The target is a hemerythrin-like domain-containing protein from Nitrospirota.

Target sequence: MVEKGIQWNEAFITGIEVMDYHHEGMLEKIKELFDVLDKGQEIASIKALAVIFGSFLASHFTLEEMLQQKFAYPDFSSHSNQHRWLSDYFSDLIPLIDSKSTSPDFVTVTRNFIMDWYHAYVSHINSQDKQLAEFLKTKL

Starting nanobody, numbered sequentially along the chain: QVQLQESGGGLVQAGGSLRLSCVASGRNASLNIAVWFRQAPGKERKFVAAIDDTRTIYAESVKGRFTISRDNAKNTVHLQMNSLKPEDTAVYYCHSFNSRDFRDYWGKGTQVTVSS

Predicted starting complex, target first:
Amino acid sequence: MVEKGIQWNEAFITGIEVMDYHHEGMLEKIKELFDVLDKGQEIASIKALAVIFGSFLASHFTLEEMLQQKFAYPDFSSHSNQHRWLSDYFSDLIPLIDSKSTSPDFVTVTRNFIMDWYHAYVSHINSQDKQLAEFLKTKL
Amino acid sequence: QVQLQESGGGLVQAGGSLRLSCVASGRNASLNIAVWFRQAPGKERKFVAAIDDTRTIYAESVKGRFTISRDNAKNTVHLQMNSLKPEDTAVYYCHSFNSRDFRDYWGKGTQVTVSS
């Protein structure tokens, strides 16, 4: 039942220290969210951790956008649009939890939602963030 | 570095009230999101209540009895605990994410003991 496929690995390294620090911290937090969900903890605990992760996500996207603006990153619009999409997607997690809290498939549906978000975020790291990191290396 | 310090714990009879406070101090201190946890002897740390800019969340066991609130001017979060029960006996910990340095912080805890 429990899949433990979430782990930091060297393929995620961008080479920009603050970005890598944030990315590693976010992966640890999303792993905590899966653990709390898979343990069958109280709905309120799952929601609280989702709120905490959302704060990590917002802070991380803010850092990346500040770097892009500081150095006039040419692809700022494309990159920030993905941040908005990822944020909007994740913001549906609390409503999903609320709508499914008494459903027998709650854990499965909620887990799949978070996993789909996670895969989209990893794709963002491996494409848009690595492009940003290569650009920043020419400026730093 | 940010430090969190809880206060307001103590011994109280069942049915009584306590008000806990958590103060954030240090460079870039803020309480963007604050969470109260509690840990009874020999038990796992358990969620009690959370607050951010838009919402409050309560564990079912405390809903209606506990109220979390935040005073941003003082970098302080409070937990008003009413109608206390012996099963509320625990060390209460403040936890917060600080967006300015991208880190979690934990307080050292404050003991709450509810006698029957």
């Amino acid at each position: 039942m429990v899949e433990k496929g979430i782990q930091w690995n060297e393929a995620f390294i961008t080479g920009i220290e603050v970005m890598d620090y944030h990315h590693e911290g976010m992966l640890e937090k999303i792993k905590e969210l899966f653990d709390v969900l898979d343990k069958g903890q109280e709905i309120a605990s799952i929601k609280a951790l989702a709120v905490i992760f959302g704060s990590f996500l917002a802070s991380h996207f803010t850092l990346e956008e500040m770097l892009q603006q500081k150095f006039a990153y040419p692809d700022f619009s494309s990159h920030s649009n993905q941040h908005r999409w990822l944020s909007d997607y994740f913001s549906d997690l609390i409503p999903l939890i609320d709508s499914k809290s008494t459903s027998p498939d709650f854990v499965t549906v909620t887990r799949n939602f978070i996993m789909d978000w996670y895969h989209a975020y990893v794709s963002h790291i491996n494409s848009q963030d690595k492009q940003l990191a290569e650009f920043l290396k020419t400026k730093l | 570095q940010v430090q969190l310090q809880e206060s307001g714990g103590g011994l109280v009879q069942a049915g009584g009230s306590l008000r806990l406070s958590c103060v954030a101090s240090g460079r870039n201190a803020s309480l963007n999101i604050a969470v109260w946890f509690r840990q009874a002897p020999g038990k796992e740390r358990k969620f009690v209540a959370a607050i951010d800019d838009t919402r409050t969340i309560y564990a079912e066991s405390v809903k209606g009895r506990f109220t979390i609130s935040r005073d941003n001017a003082k970098n302080t979060v409070h937990l008003q605990m009413n109608s206390l029960k012996p099963e509320d006996t625990a060390v209460y910990y403040c936890h917060s994410f600080n967006s300015r340095d991208f880190r979690d912080y934990w307080g050292k805890g404050t003991q709450v003991t509810v006698s029957s």

The structures and outcomes that follow are computed predictions, and none has been tested by experiment.

## Variant 1: D104G

If D104G is made in CDR3 of the nanobody, binding to the target is predicted to be much poorer. In the starting design, D104 forms a salt bridge with target K29 and rests against target F56. Glycine has no side chain to do either, and the variant cannot be placed reliably on the target. The missing contacts are a plausible cause, although added loop flexibility may contribute. The starting design remains the incumbent, the best design so far.

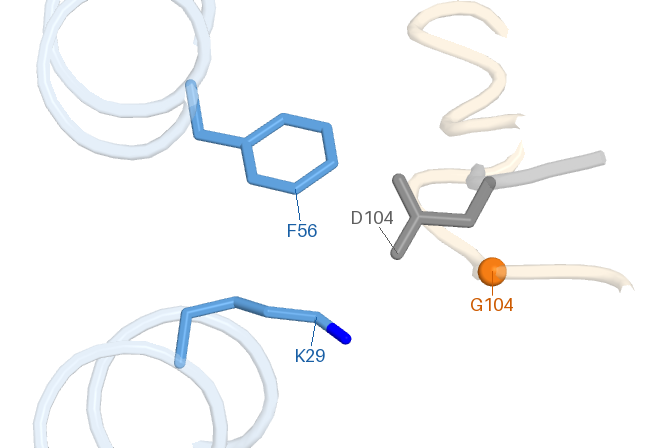
D104G beside target K29 and F56, with the old side chain in gray, the new residue in orange and the target residues in blue. Here and below, any dashes link polar atoms that lie close in one sampled model; some don't hold up in repeat predictions, and the text doesn't count them.

## Variant 2: F97W

Against the incumbent, F97W is predicted to make the nanobody a far poorer binder. F97, in CDR3, lies against a helical stretch of the target comprising S55, F56 and S59. With tryptophan, no dependable binding arrangement emerges. Both residues are aromatic, so the likely difficulty is fitting the larger indole into a space that suits a phenyl ring. F97 is retained.

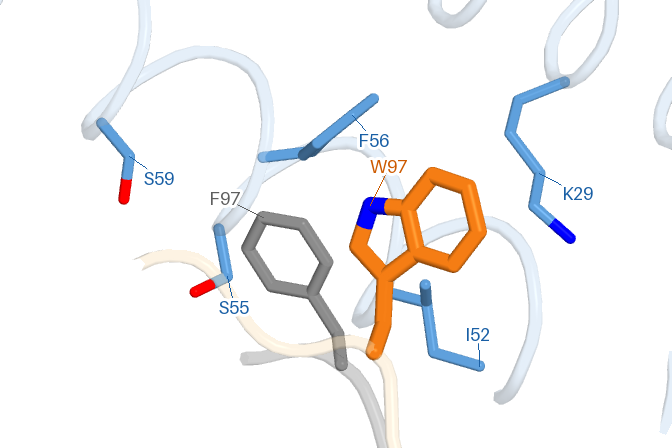
F97W with target K29, I52, S55, F56 and S59.

## Variant 3: D104A

The model suggests that D104A leaves affinity for the target far lower than before. Alanine cannot reproduce the aspartate's salt bridge to target K29 and offers less surface to target F56, and the geometry of the complex again becomes uncertain. Because alanine does not loosen a backbone as glycine does, the two results together point to the loss of the aspartate side chain itself. The substitution is discarded.

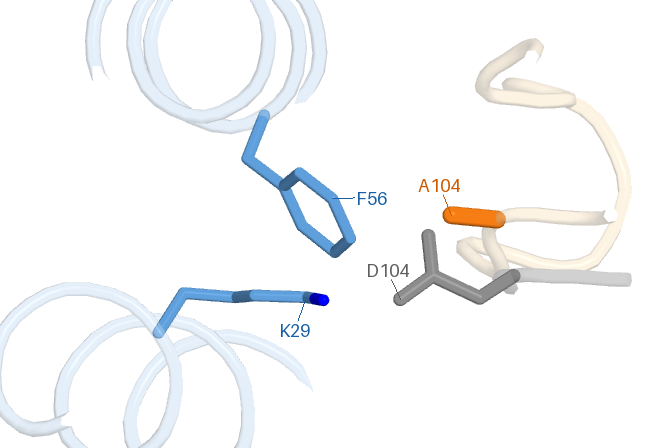
D104A with target K29 and F56.

## Variant 4: I57Y

Predicted binding after I57Y is reduced. In CDR2, I57 meets target A44, K47 and V51, of which tyrosine keeps only V51. Binder F47 also loses target S45, and binder D52 and R55 lose target V51. A new salt bridge between binder K46 and target E42 does not compensate. The spread of these changes suggests that the bulky ring shifts how the nanobody sits on the helix, and I57 stays.

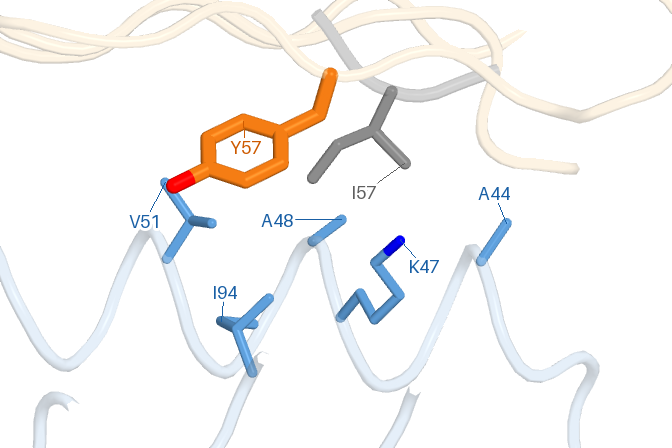
I57Y with target A44, K47, A48, V51 and I94.

## Variant 5: R103W

If R103W is made, binding is expected to be much poorer. R103, in CDR3, forms a hydrogen bond with target Y21, whereas tryptophan lies against that tyrosine without the bond. An aromatic contact appears to be an inadequate replacement for a flexible, charged side chain here, though this local exchange may not account for the whole loss. The incumbent is unchanged.

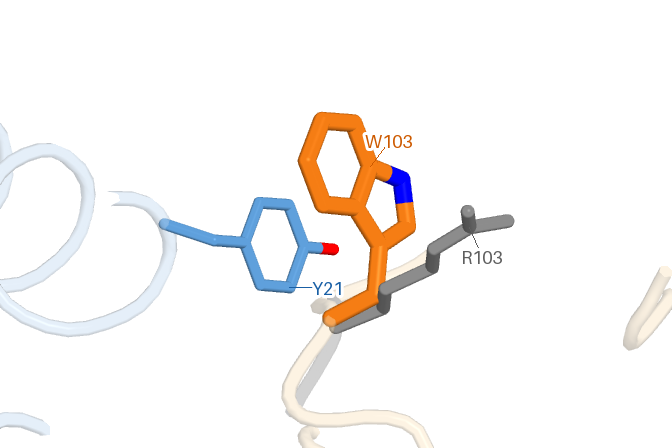
R103W with target Y21.

## Variant 6: A59V

Against the incumbent, A59V is predicted to leave binding about the same. A59, in CDR2, only grazes target E42 and A44, and valine does likewise. The position seems to lie at the rim of the interface, where a little more hydrophobic bulk is tolerated but finds nothing to cover. The substitution is not carried forward.

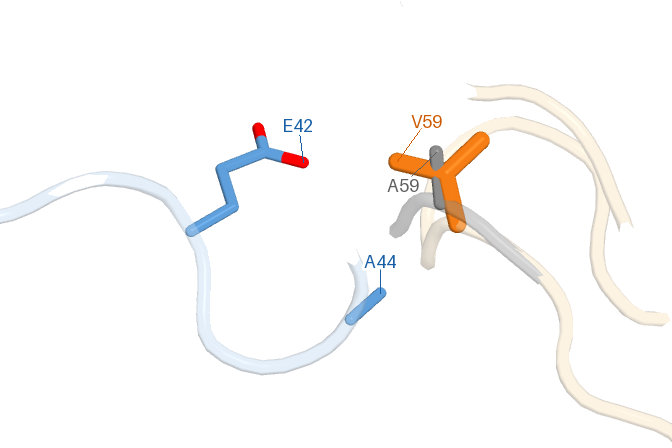
A59V with target E42 and A44.

## Variant 7: D101I

The model suggests that D101I leaves affinity higher than before. D101, in CDR3, has only marginal contact with target Y21, while I101 makes a backbone hydrogen bond to it. An isoleucine side chain cannot form such a bond, so its effect is presumably indirect: the branched residue, or the removal of a negative charge, may favor a loop conformation that presents the backbone to the tyrosine. This variant becomes the incumbent.

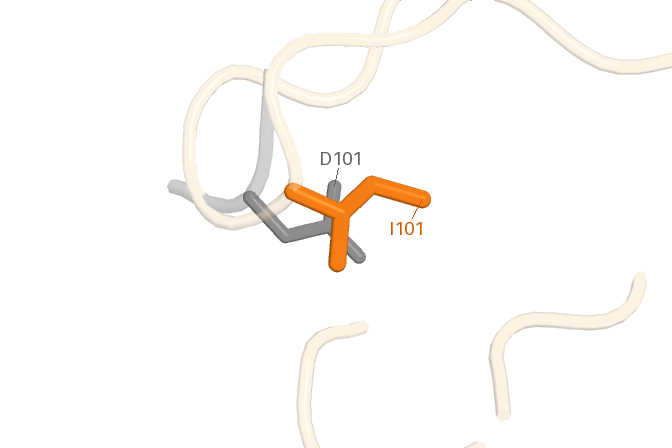
D101I, with no target residue close enough to be drawn.

## Variant 8: D104L

Predicted binding after D104L is sharply reduced. In the incumbent, D104 pairs with target K29 and touches target F56, although it also lies near the like charge of target E32. Leucine preserves the F56 contact and removes that possible repulsion, and binder F102 gains a backbone hydrogen bond to target Y21, but the salt bridge is gone. Since glycine, alanine and leucine all fare badly, the charge pairing with K29 is probably what matters most here. D104 is kept.

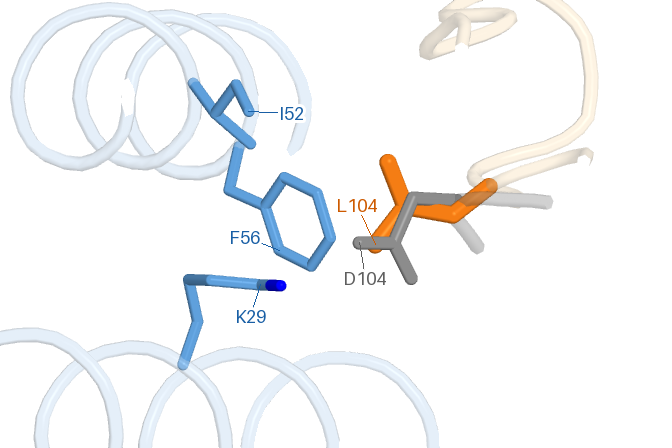
D104L with target K29, I52 and F56.

## Variant 9: F102Y

If F102Y is made, binding is predicted to be poorer. F102, in CDR3, nestles among target Y21, H22, M26, F56, S59 and H60. Tyrosine keeps all these neighbors and adds a hydrogen bond to the backbone of target F56, so the contacts alone do not explain the decline. One possibility is that stripping water from the hydroxyl and fitting it into a snug site costs more than the bond returns. Phenylalanine stays.

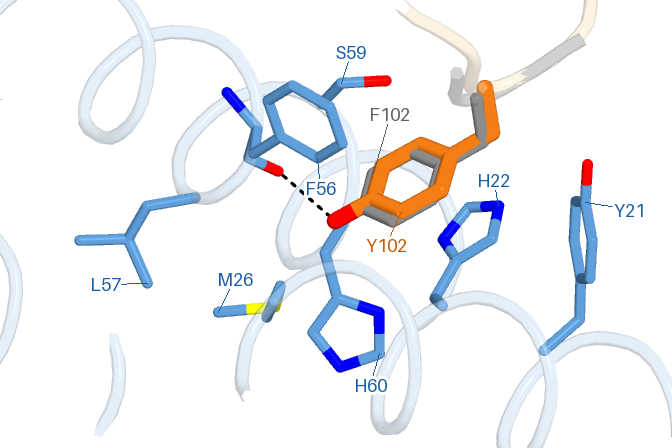
F102Y with target Y21, H22, M26, F56, L57, S59 and H60.

## Variant 10: R55K

Against the incumbent, R55K is predicted to give a poorer binder. R55, in CDR2, lies against target V51 and I94. Lysine keeps only a glancing contact with V51, and binder I57 loses its contact with target A44. As the charge is conserved, arginine probably contributes through its reach and its broad, flat guanidinium group, which can cover nonpolar surface. The substitution is set aside.

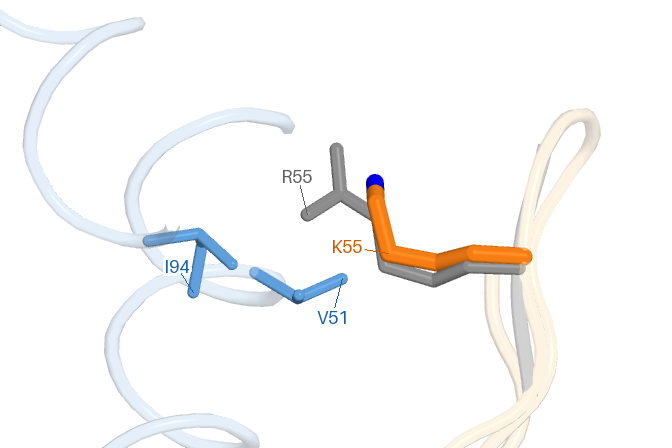
R55K with target V51 and I94.

## Variant 11: F97L

The model suggests that F97L leaves affinity much lower than before. Where phenylalanine sits against target S55, F56 and S59, leucine yields no trustworthy placement of the nanobody, so its contacts cannot be interpreted. With both a larger aromatic and a smaller aliphatic residue strongly disfavored, the site appears to need the particular size and flatness of a phenyl ring. F97 again remains.

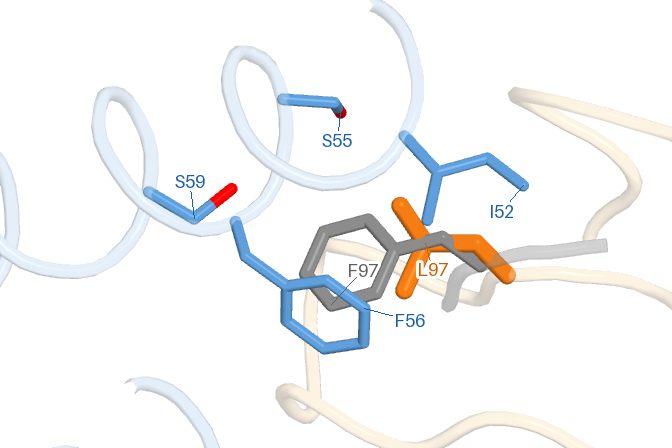
F97L with target I52, S55, F56 and S59.

## Variant 12: S99D

Modelled binding after S99D is reduced. S99, in CDR3, only brushes target S59 in the incumbent, and aspartate does the same, so the contacts offer no explanation. A carboxylate close to the interface without a positive partner may be unfavorable, or it may disturb the shape of the loop. Serine is retained.

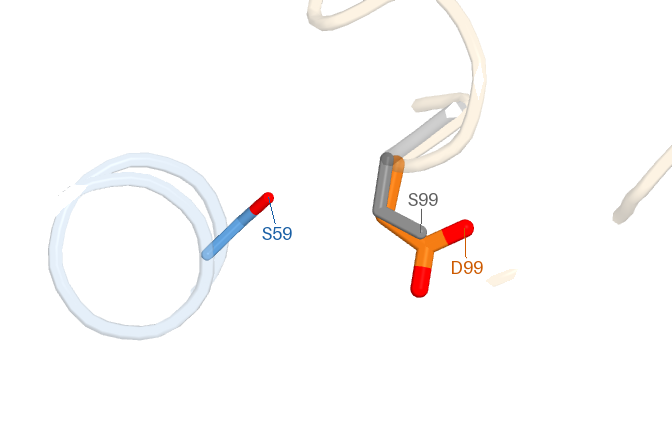
S99D with target S59.

## Variant 13: A50L

If A50L is made, binding is expected to be better. A50, in CDR2, scarcely reaches target A48, whereas leucine fits against both A48 and V51 of the target. Binder D52 loses its contact with V51 at the same time. The longer side chain plausibly fills a gap over the helix and gives this nonpolar patch a better-matched partner than aspartate. A50L joins D101I in the new incumbent.

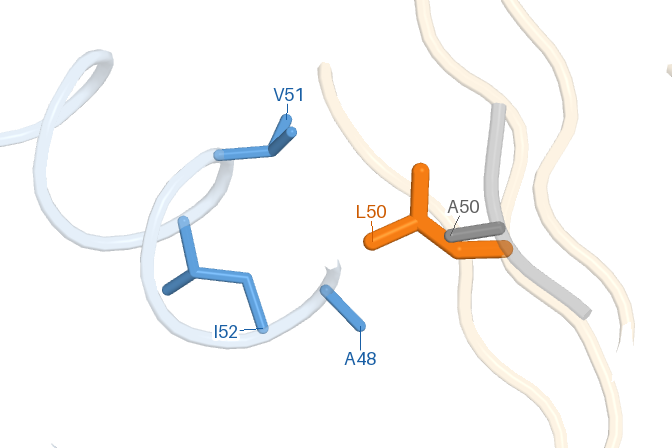
A50L with target A48, V51 and I52.

## Variant 14: I33V

Against the incumbent, I33V is predicted to leave binding essentially unchanged. I33, in CDR1, rests on target I52, while the shorter valine makes only light contact with target V51, I52 and S55. Losing a methylene group thus loosens the local fit at no evident cost, which suggests some latitude in size at this position. The incumbent keeps I33.

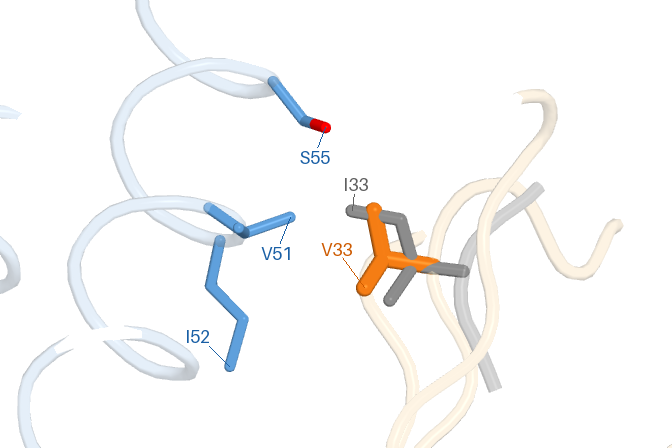
I33V with target V51, I52 and S55.

## Variant 15: A59K

The model suggests that A59K leaves affinity about where it was. In place of alanine's faint contacts with target E42 and A44, lysine forms a salt bridge with E42. At the rim, water probably competes for both charges, and restraining a flexible lysine may offset what gain remains. Like valine at this position, lysine is tolerated but not adopted.

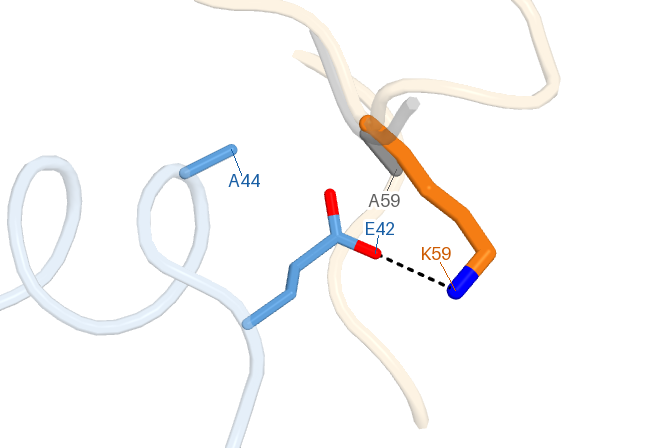
A59K with target E42 and A44.

## Variant 16: R100F

Predicted binding after R100F is improved. Neither arginine nor phenylalanine at this CDR3 position makes a persistent contact with the target, so direct interactions do not explain the gain. An effect on the conformation of the loop, which also carries F97, F102 and D104, is conceivable but unproven. R100F is carried forward with A50L and D101I.

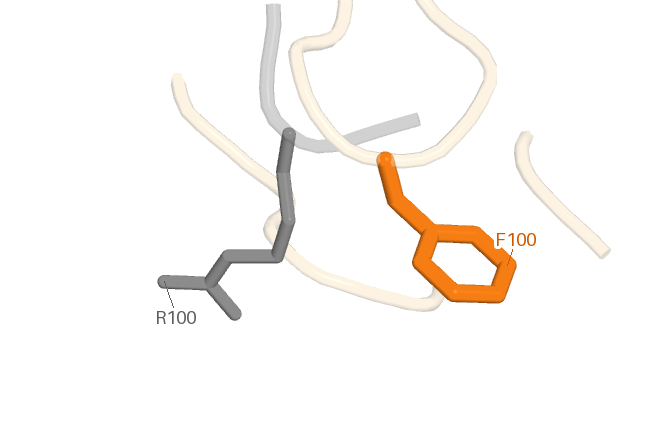
R100F, with no target residue near enough to be shown.

## Variant 17: L50N

If L50N is made, binding is predicted to be much poorer. Leucine covers target A48 and V51, but asparagine only skims A48. Binder D52 regains contact with target V51, while binder R55 loses it. Asparagine is close to leucine in size but polar, so this result, alongside leucine's advantage over alanine, suggests that the position needs both reach and hydrophobicity. L50 stays.

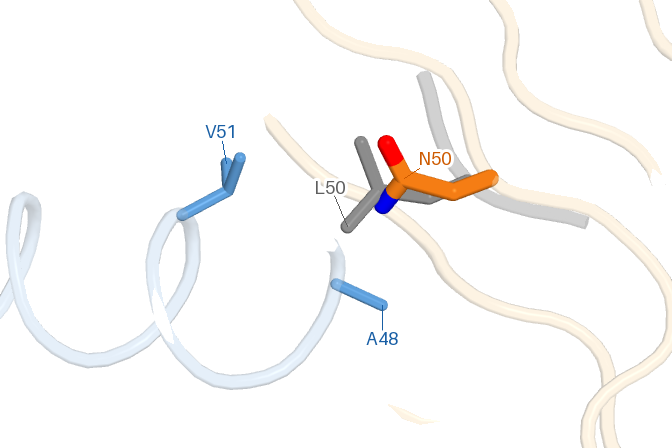
L50N with target A48 and V51.

## Variant 18: V35R

Computed binding after V35R is reduced. V35, in CDR1, sits against target I52, and arginine keeps that contact, so no lost partner accounts for the result. A long, charged side chain is probably harder to accommodate beside this hydrophobic residue than a compact valine, particularly as it gains no salt bridge. The substitution is discarded.

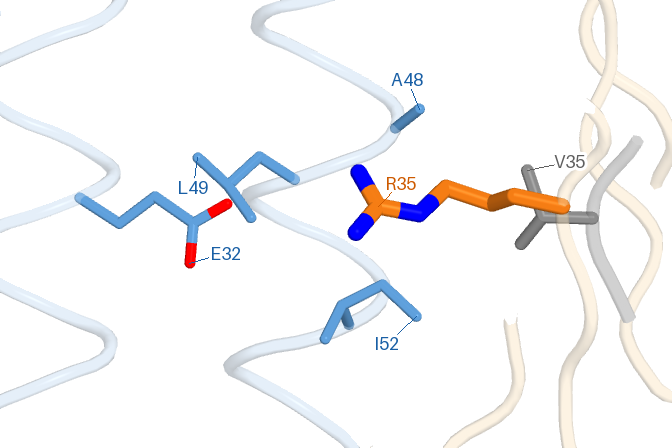
V35R with target E32, A48, L49 and I52.

## The resulting design and the target's preferences

The best design overall carries A50L, R100F and D101I. It is predicted to bind far better than the starting nanobody, and its interface is modelled with confidence.

Final sequence: QVQLQESGGGLVQAGGSLRLSCVASGRNASLNIAVWFRQAPGKERKFVALIDDTRTIYAESVKGRFTISRDNAKNTVHLQMNSLKPEDTAVYYCHSFNSFIFRDYWGKGTQVTVSS

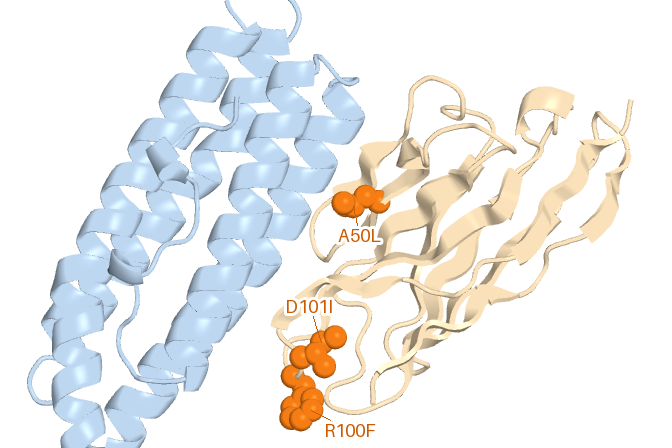
The whole final complex, with the target in pale blue, the nanobody in pale orange and the side chains introduced by A50L, R100F and D101I as orange spheres.

The predictions favor a binder whose CDR3 closely matches the helical surface around target F56. This calls for phenylalanine at binder position 97, against target S55, F56 and S59, and another at 102, among target Y21, H22, M26, F56, S59 and H60. Aspartate is favored at 104, where it pairs with target K29, and arginine over tryptophan at 103, which rests against target Y21 in the final design. Isoleucine at 101 and phenylalanine at 100 are preferred to the original charged residues, probably for indirect reasons.

Along the target helix from A44 to I52, the predictions mainly favor nonpolar side chains of moderate size. Binder L50 covers target A48 and V51, binder I57 meets target A44 and K47, and binder I33 and V35 adjoin target I52, with valine also acceptable at 33. Arginine is preferred to lysine at 55, beside target V51. From the framework, F47 lies on the same helix and E60 makes a backbone hydrogen bond to target E42, although no variant probes either binder residue.

The changes predicted to weaken binding are removal of the charge at binder position 104, departures from phenylalanine at 97 or 102, bulky rings at 57 or 103, a polar residue at 50, arginine at 35 and aspartate at 99. An added hydrogen bond at 102 or salt bridge at 59 brings no predicted benefit. Overall, the predictions favor preserving the CDR3 anchors and improving the nonpolar fit over simply adding polar contacts.